Scientist: The target is the bacterial Cys-tRNA(Pro)/Cys-tRNA(Cys) deacylase YbaK.

Target sequence: METPALRALASSGVAFEVVRVDPPPRSAEESAARQGIALERLVRTIVVRRGADDYVFVLVPGGRQIDWPKLRAHLGVNRLALPDAEEAKAATGYERGAITPFGSRRPWPVIADATIPALERVAIGGGARGVNLHMTAADLLCATGAEVADVTKPA

Starting minibinder: MDYRSMSAEELEALLQRQAQKLEEIRRENGGGFRDPEDEAALEMLQDALADFAAGKSHDEVLDENPDVEPYLDKYLQ

Backbone model:
Amino acid sequence: METPALRALASSGVAFEVVRVDPPPRSAEESAARQGIALERLVRTIVVRRGADDYVFVLVPGGRQIDWPKLRAHLGVNRLALPDAEEAKAATGYERGAITPFGSRRPWPVIADATIPALERVAIGGGARGVNLHMTAADLLCATGAEVADVTKPA
Amino acid sequence: MDYRSMSAEELEALLQRQAQKLEEIRRENGGGFRDPEDEAALEMLQDALADFAAGKSHDEVLDENPDVEPYLDKYLQ
């Protein structure tokens, strides 16, 4: 299956591997196990509304969750929100459960949690359920232009 | 709905009901979330509920967790 993310990465020169899990996993833990990786290397993409027509992607390793006060402080805003599926699709072009910064309809800023750079390899969504992209953490950060910040806490 | 005008008990009950809906989804999926958005939502609701358990007031919970208001509108409807 071709997704906007796969198309964007194919033209980028980034070294990546597509790993498909079919049928799609029921949880992050199952996903990591079926991909043969530690949960911490499975990086979730959470789209967050910063303001009117203003979104950011937050990259969160498995086993961690967004620390909302840290994220608000980093972004310099008083309020953040999680968009619903319709709003997220309008902003990113992706369905719930398939959101990725790669090939997003608009190039929203990417915030990567400070724990990500120390990972050797990571898995991130490829734009469809059960489609995963394996790459080095360094390539993920470079390809997304991610700003690295301390924005999570243990789950 | 004006969440700031309801009592702390009413707000806590609404947050708990929404968290319970997400816990049911987790159970149906074998103990996890298929969609990371639902996992993030439950985590956010649990943080707000933990603030109540720590003795924070209604206004403190809404001020320290302001992003719950849009979510309450969606999941309580």
């Amino acid at each position: 299956m071709e997704t906007p993310a796969l198309r964007a990465l194919a033209s980028s020169g980034v070294a990546f591997e597509v790993v498909r899990v079919d049928p799609p996993p029921r949880s992050a833990e199952e996903s990591a196990a079926r991909q043969g990786i530690a949960l911490e290397r499975l990086v979730r993409t959470i789209v967050v509304r910063r303001g009117a027509d203003d979104y950011v992607f937050v990259l969160v390793p498995g086993g961690r969750q967004i620390d909302w006060p840290k994220l608000r402080a980093h972004l310099g805003v008083n309020r953040l929100a999680l968009p619903d599926a319709e709003e997220a699709k309008a902003a990113t072009g992706y369905e719930r459960g398939a959101i990725t910064p790669f090939g997003s309809r608009r190039p929203w800023p990417v915030i990567a949690d400070a724990t990500i750079p120390a990972l050797e390899r990571v898995a991130i969504g490829g734009g469809a359920r059960g489609v995963n992209l394996h790459m080095t953490a360094a390539d993920l950060l470079c390809a997304t232009g991610a700003e690295v910040a301390d924005v999570t806490k243990p789950a | 709905m004006d969440y700031r005008s309801m009592s702390a008990e009413e707000l806590e009950a609404l947050l708990q009901r929404q968290a319970q809906k997400l816990e049911e989804i987790r159970r149906e999926n074998g103990g996890g979330f298929r969609d990371p958005e639902d996992e993030a939502a439950l985590e956010m609701l649990q943080d707000a509920l933990a603030d109540f358990a720590a003795g924070k007031s209604h206004d403190e919970v809404l001020d320290e967790n302001p992003d719950v208001e849009p979510y309450l509108d969606k999941y309580l409807q």

Colleague: The structures and binding outcomes here are all computed predictions, not measurements.

Scientist: Will E39Q let the starting binder engage the target more strongly?

Colleague: No, far less strongly, by prediction. Glu39, in the binder's second helix, forms a salt bridge with target Arg44, despite lying near target Glu29. With glutamine, no reliable binding arrangement emerges. The neutral amide is similar in size, so losing the charge is the likely problem.

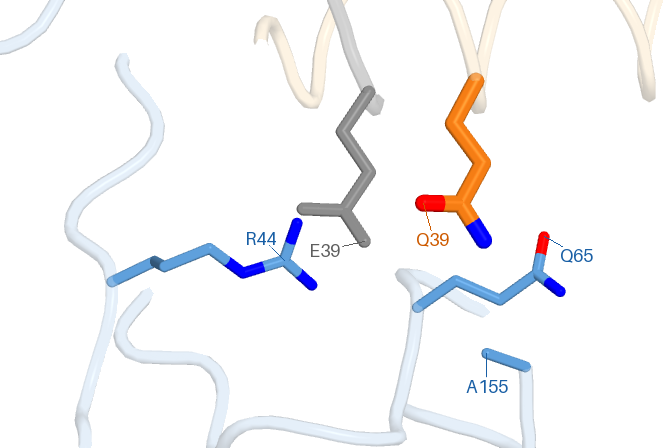
E39Q beside target Arg44, Gln65 and Ala155, with the old side chain in gray, the new one in orange and target residues in blue. Each close-up shows one of several predicted models, with close polar atoms joined by dashes; the discussion ignores those that don't recur across predictions.

Scientist: After E43D, does the binder attach better than before?

Colleague: No, it is predicted to attach about as before. Glu43, also in the second helix, pairs with target Arg44 and rests against Gln65. With the shorter aspartate, the binder sits differently, and this residue meets target Pro69 and Arg72. The new salt bridge to Arg72 may compensate for the old one.

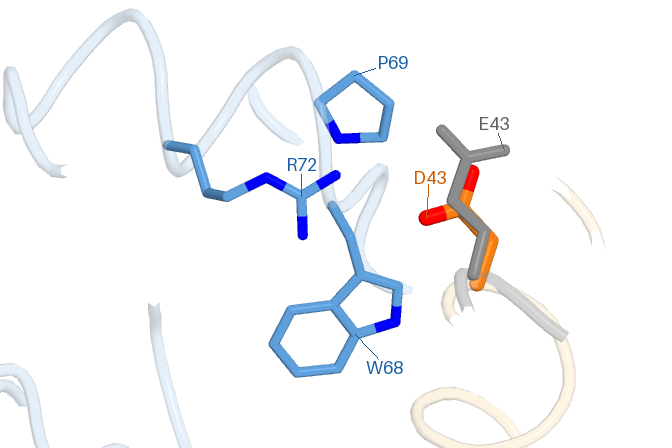
E43D with target Trp68, Pro69 and Arg72, the old binder laid onto the new pose.

Scientist: Imagine a binder differing from the start only by S57T. How would its affinity compare?

Colleague: Predicted affinity is roughly unchanged. Neither serine nor threonine makes lasting contact with the target from this loop. A salt bridge appears between binder Asp67 and target Arg79, without evident benefit.

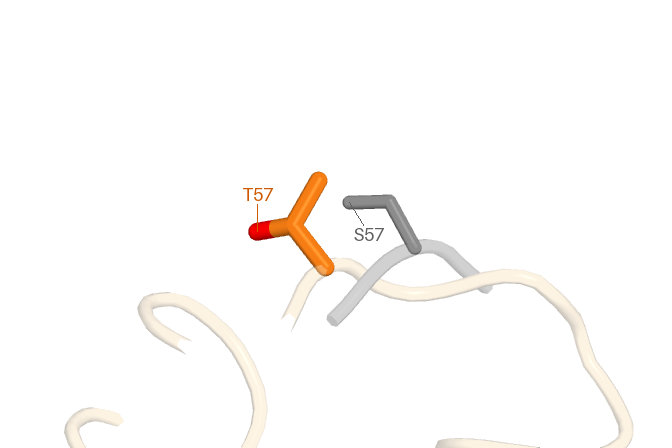
S57T, with no target residue close enough to be drawn.

Scientist: What is the expected outcome of E43M?

Colleague: Probably greatly diminished binding. Methionine cannot replace the glutamate's salt bridge to target Arg44, and the binder has no dependable placement. Since aspartate is tolerated, negative charge seems to matter more here than length.

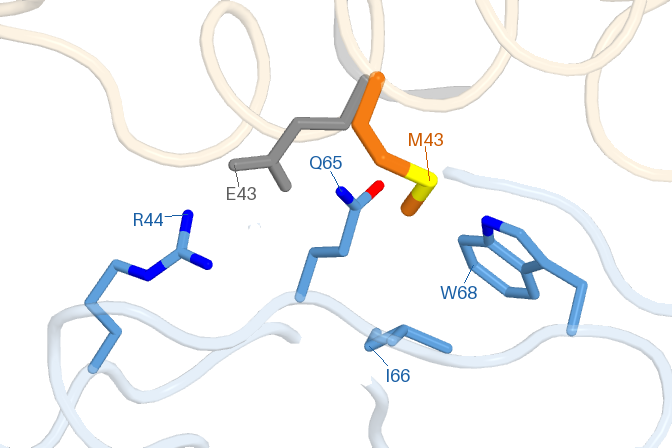
E43M laid onto the earlier design's pose, with target Arg44, Gln65 and Trp68.

Scientist: Does A40W compromise binding?

Colleague: Yes, severely, in the prediction. Ala40, in the binder's second helix, lies against target Ile46. Tryptophan yields no convincing complex, probably because its bulky rings cannot fit where the helix approaches the target so closely.

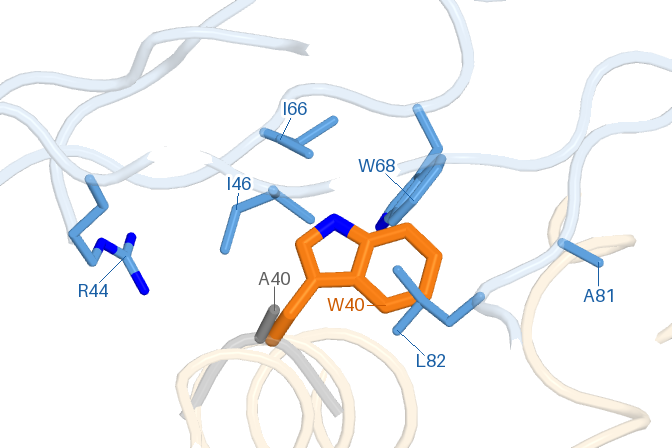
A40W laid onto the earlier design's pose, with target Ile46, Trp68 and Leu82.

Scientist: Will F33Y let the binder engage more strongly?

Colleague: No, predicted binding is far weaker. Phe33, in the loop before the binder's second helix, only grazes target Arg26, Ser27 and Ala28. Tyrosine makes fuller contact, with target Pro25, Ser27, Ala28 and Ser31, while binder Asp67 trades target Ala81 for Arg72. These contacts don't explain the loss. The starting design remains the current lead.

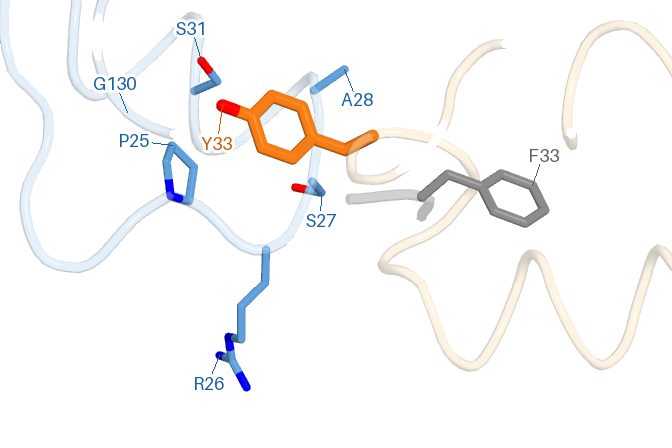
F33Y with target Pro25, Arg26, Ser27, Ala28 and Ser31.

Scientist: Does the binder attach better after R34Y?

Colleague: Yes, it is predicted to attach better. Arg34, in the same loop, has a backbone hydrogen bond with target Arg26, but lies against Arg26 and Arg129, with its positive charge close to the latter's. Tyrosine keeps that bond and those neighbours, and spreads across target Pro25, Ser27 and Gly97. It also hydrogen-bonds to the backbone of target Gly130, while its own backbone bonds to target Arg44. Nearby, binder Glu37 gains a salt bridge with target Arg96. Less repulsion and a snugger fit plausibly both help. This variant becomes the current lead.

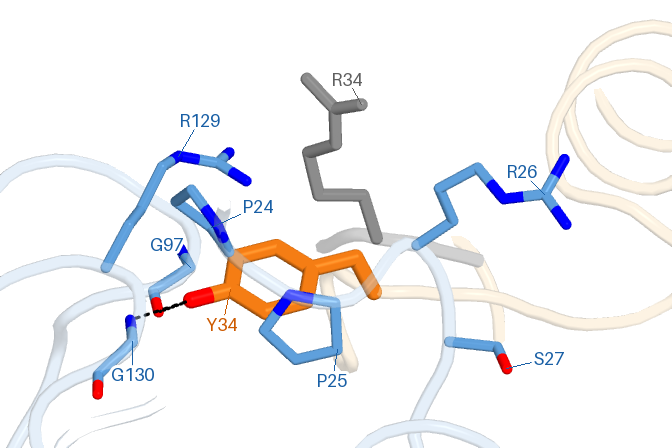
R34Y with target Pro25, Arg26, Ser27, Gly97, Arg129 and Gly130.

Scientist: Suppose we add only P36E to that lead. How would affinity compare?

Colleague: Predicted affinity is far lower. Pro36 begins the binder's second helix and nestles against target Arg44 and Ile46. With glutamate, the binder finds no settled position. Even beside an arginine, a flexible acid seems a poor substitute for proline's compact, rigid ring.

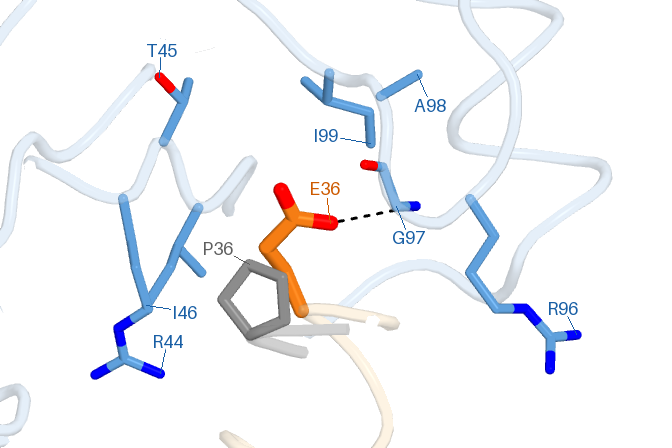
P36E with target Arg44, Ile46, Arg96 and Gly97.

Scientist: What outcome is expected from F33N?

Colleague: Probably much weaker binding. In the current lead, the backbone of Phe33 hydrogen-bonds with target Ala28 and Arg44. Asparagine instead touches target Arg129, while binder Asn29 loses target Arg26 and binder Tyr34 loses target Pro25. Since tyrosine also fares badly, a wholly nonpolar ring may be what positions this loop.

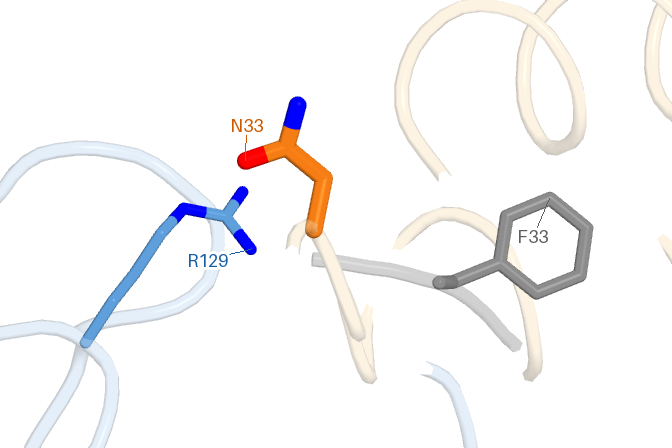
F33N with target Arg129, the old binder laid onto the new pose.

Scientist: Does E69D compromise binding relative to the current lead?

Colleague: Yes, it is predicted to. Glu69, in the binder's fourth helix, forms a salt bridge with target Arg79, which aspartate scarcely reaches. The charge is the same, so the shorter side chain is the likely cause.

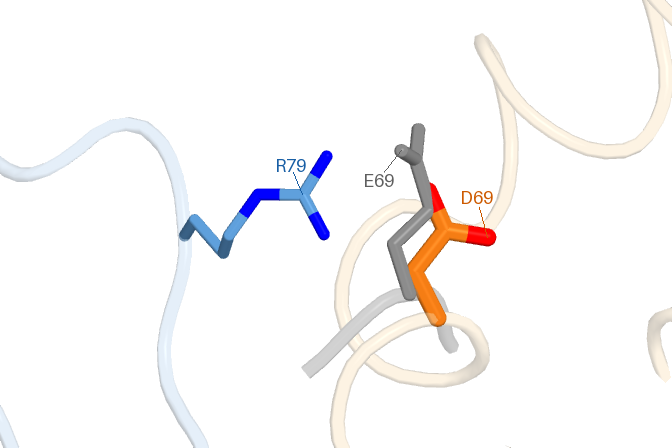
E69D with target Arg79.

Scientist: Will E39G make the binder engage more strongly?

Colleague: No, less strongly, as modelled. The salt bridge to target Arg44 disappears, and glycine makes no persistent contact in its place. As with glutamine, the missing charge is a plausible reason.

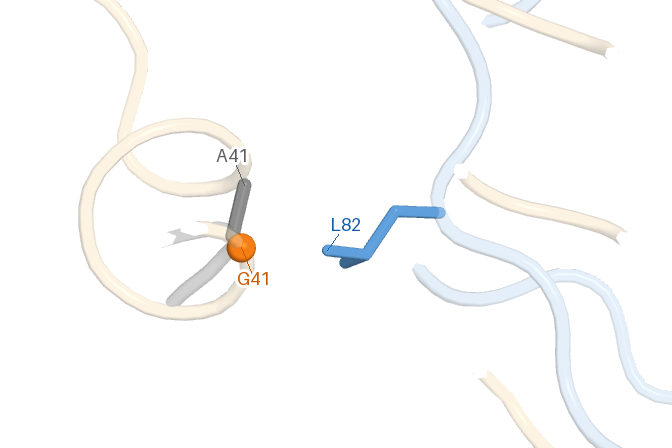
A41G laid onto the earlier design's pose, with target Leu82.

Scientist: And taking A41G as a separate trial against the same lead, does the binder attach better?

Colleague: No, it is predicted to attach far less well. Ala41, in the binder's second helix, only brushes target Leu82, yet glycine leaves no credible bound arrangement. That light contact hardly explains the drop; glycine's flexibility may destabilize the helix. Neither glycine mutation is kept.

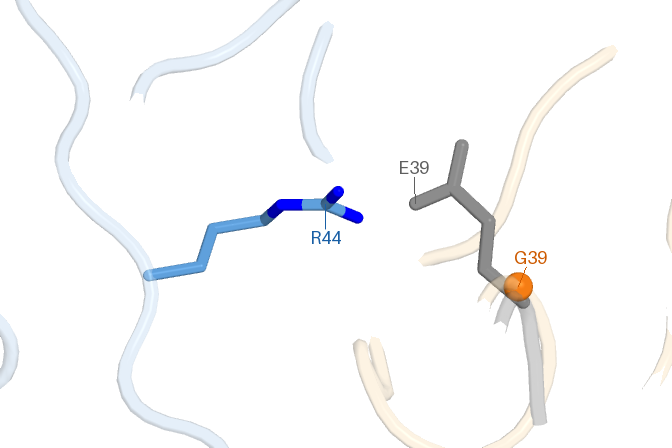
E39G with target Arg44.

Scientist: Imagine the current lead with only E39I changed. How would its affinity compare?

Colleague: Computed affinity is far lower. Isoleucine cannot pair with target Arg44, and the binder's placement becomes uncertain. Glutamine, glycine and isoleucine all remove the charge and all lose ground, which points to the salt bridge, though it doesn't explain why glycine costs less.

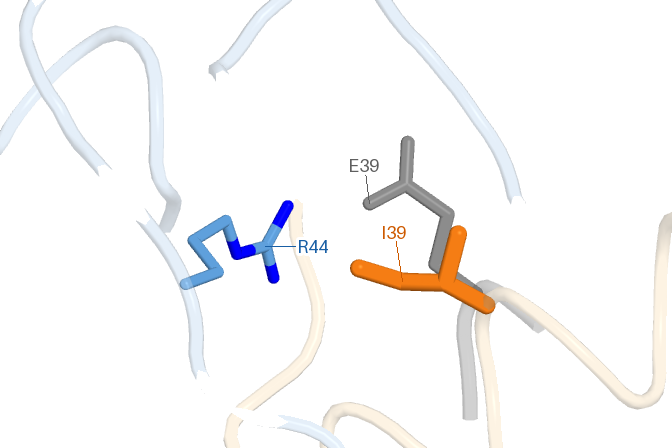
E39I laid onto the earlier design's pose, with target Arg44.

Scientist: What is the expected outcome of A41Y?

Colleague: Probably diminished binding. Where alanine just skims target Leu82, tyrosine presses against it and hydrogen-bonds to its backbone. The added contacts don't account for the decline. Taken with glycine, this suggests a preference for a small residue that supports the helix.

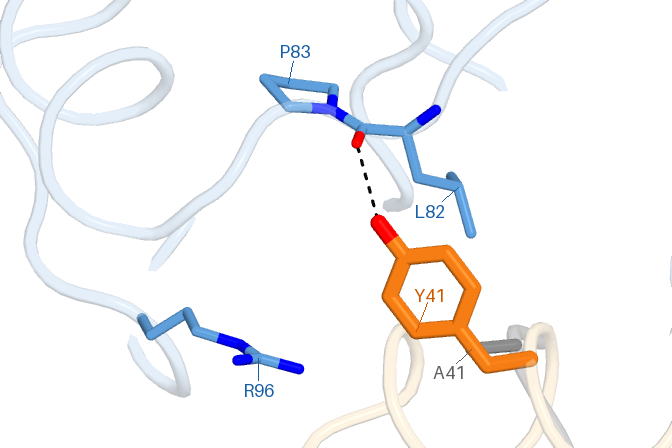
A41Y with target Leu82, Pro83 and Arg96.

Scientist: Does D35K compromise binding?

Colleague: Yes, the predicted loss is large. Asp35, in the binder's loop, forms a salt bridge with target Arg129, and lysine gives no well-defined complex. A positive charge is probably repelled in a patch that also holds target Arg44 and Arg96.

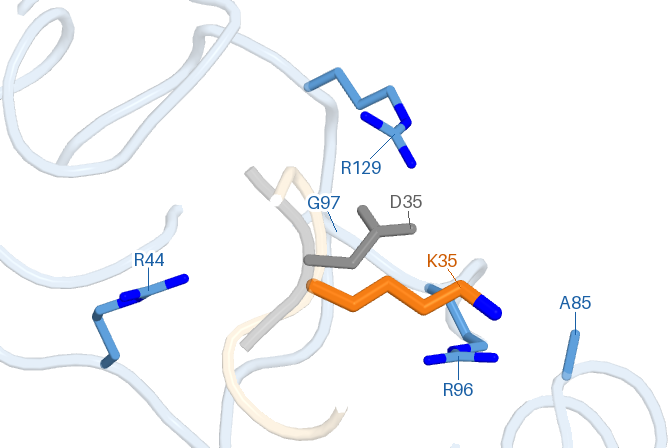
D35K laid onto the earlier design's pose, with target Arg44, Arg96 and Arg129.

Scientist: Will Y34F let the binder engage more strongly?

Colleague: No, it is expected to engage less strongly. Phenylalanine keeps the backbone bond with target Arg26 and still touches Gly97 and Arg129. It lacks the hydroxyl that bonds to target Gly130, however, and contacts with target Pro25, Ser27 and Arg44 also go. Binder Asn29 and Phe33 lose hydrogen bonds too, suggesting that the hydroxyl helps seat the whole loop. Tyr34 stays.

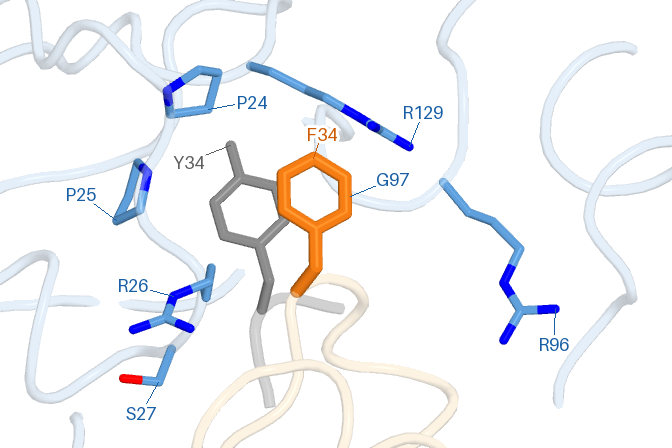
Y34F with target Pro25, Arg26, Ser27, Gly97 and Arg129.

Scientist: After E37Q, does the binder attach better than before?

Colleague: Yes, better, according to the prediction. Glu37, in the binder's second helix, forms a salt bridge with target Arg96. Glutamine still lies against Arg96, but also meets target Ile46 and hydrogen-bonds to the backbone of Val47. Meanwhile, binder Asp35 switches its salt bridge from target Arg129 to Arg96. An amide can both donate and accept hydrogen bonds, and may suit this partly nonpolar spot while neighbouring acids satisfy the arginine. The mutation joins R34Y in the current lead.

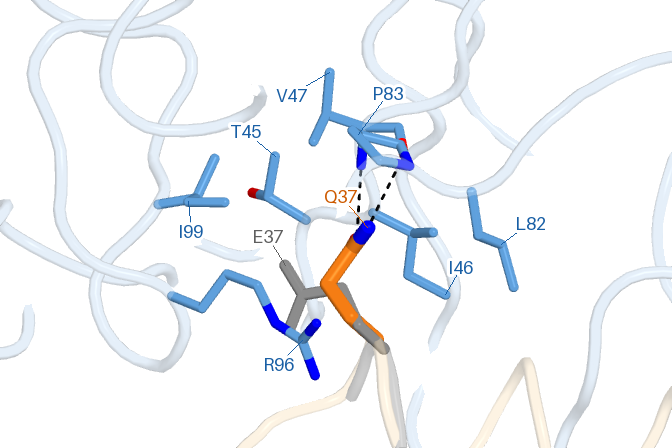
E37Q with target Ile46, Val47, Leu82 and Arg96.

Scientist: Picture that lead altered only by Y75F. How would affinity compare?

Colleague: Predicted affinity is comparable. Tyr75, in the binder's fourth helix, touches target Asp84 and hydrogen-bonds to Arg96. Phenylalanine keeps only the Asp84 contact, so this hydroxyl appears dispensable. The current lead is unchanged.

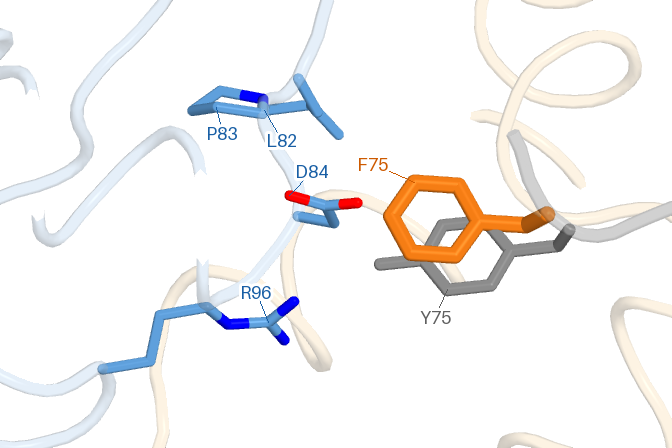
Y75F with target Leu82, Pro83, Asp84 and Arg96.

Scientist: Which design ranks best overall?

Colleague: The one carrying R34Y and E37Q, which is predicted to bind far better than the start, with a confidently modelled interface.

Its sequence: MDYRSMSAEELEALLQRQAQKLEEIRRENGGGFYDPQDEAALEMLQDALADFAAGKSHDEVLDENPDVEPYLDKYLQ

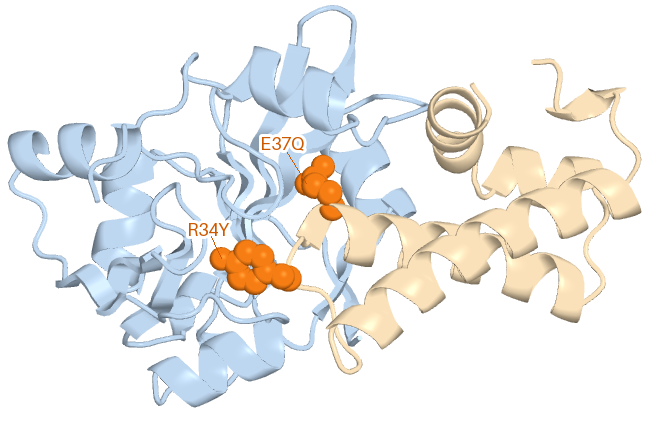
The whole final complex, with the target in pale blue, the binder in pale orange and the R34Y and E37Q side chains as orange spheres.

Scientist: What does this target want from a binder?

Colleague: The predictions favor well-placed acids facing its arginines: binder Asp35 near target Arg96 and Arg129, Glu39 at target Arg44, and Glu69, long enough to reach target Arg79. Binder position 43 accepts either acid. Acid isn't preferred everywhere, though, since binder position 37 does better with an amide that bonds to the target's backbone.

In the binder's loop, they favor phenylalanine at 33 and tyrosine, with its hydroxyl, at 34. Where the second helix meets target Ile46 and Leu82, they favor the binder's compact Pro36, Ala40 and Ala41. Binder Asp38, Met44, Asp47 and Asp67 also contact the target, but no trial tests them, while positions 57 and 75 tolerate conservative mutations.

The predictions argue against positive charge at binder positions 34 and 35, removing the acid at 39 or 43, glutamate at 36, bulky rings at 40 or 41, and glycine at 41.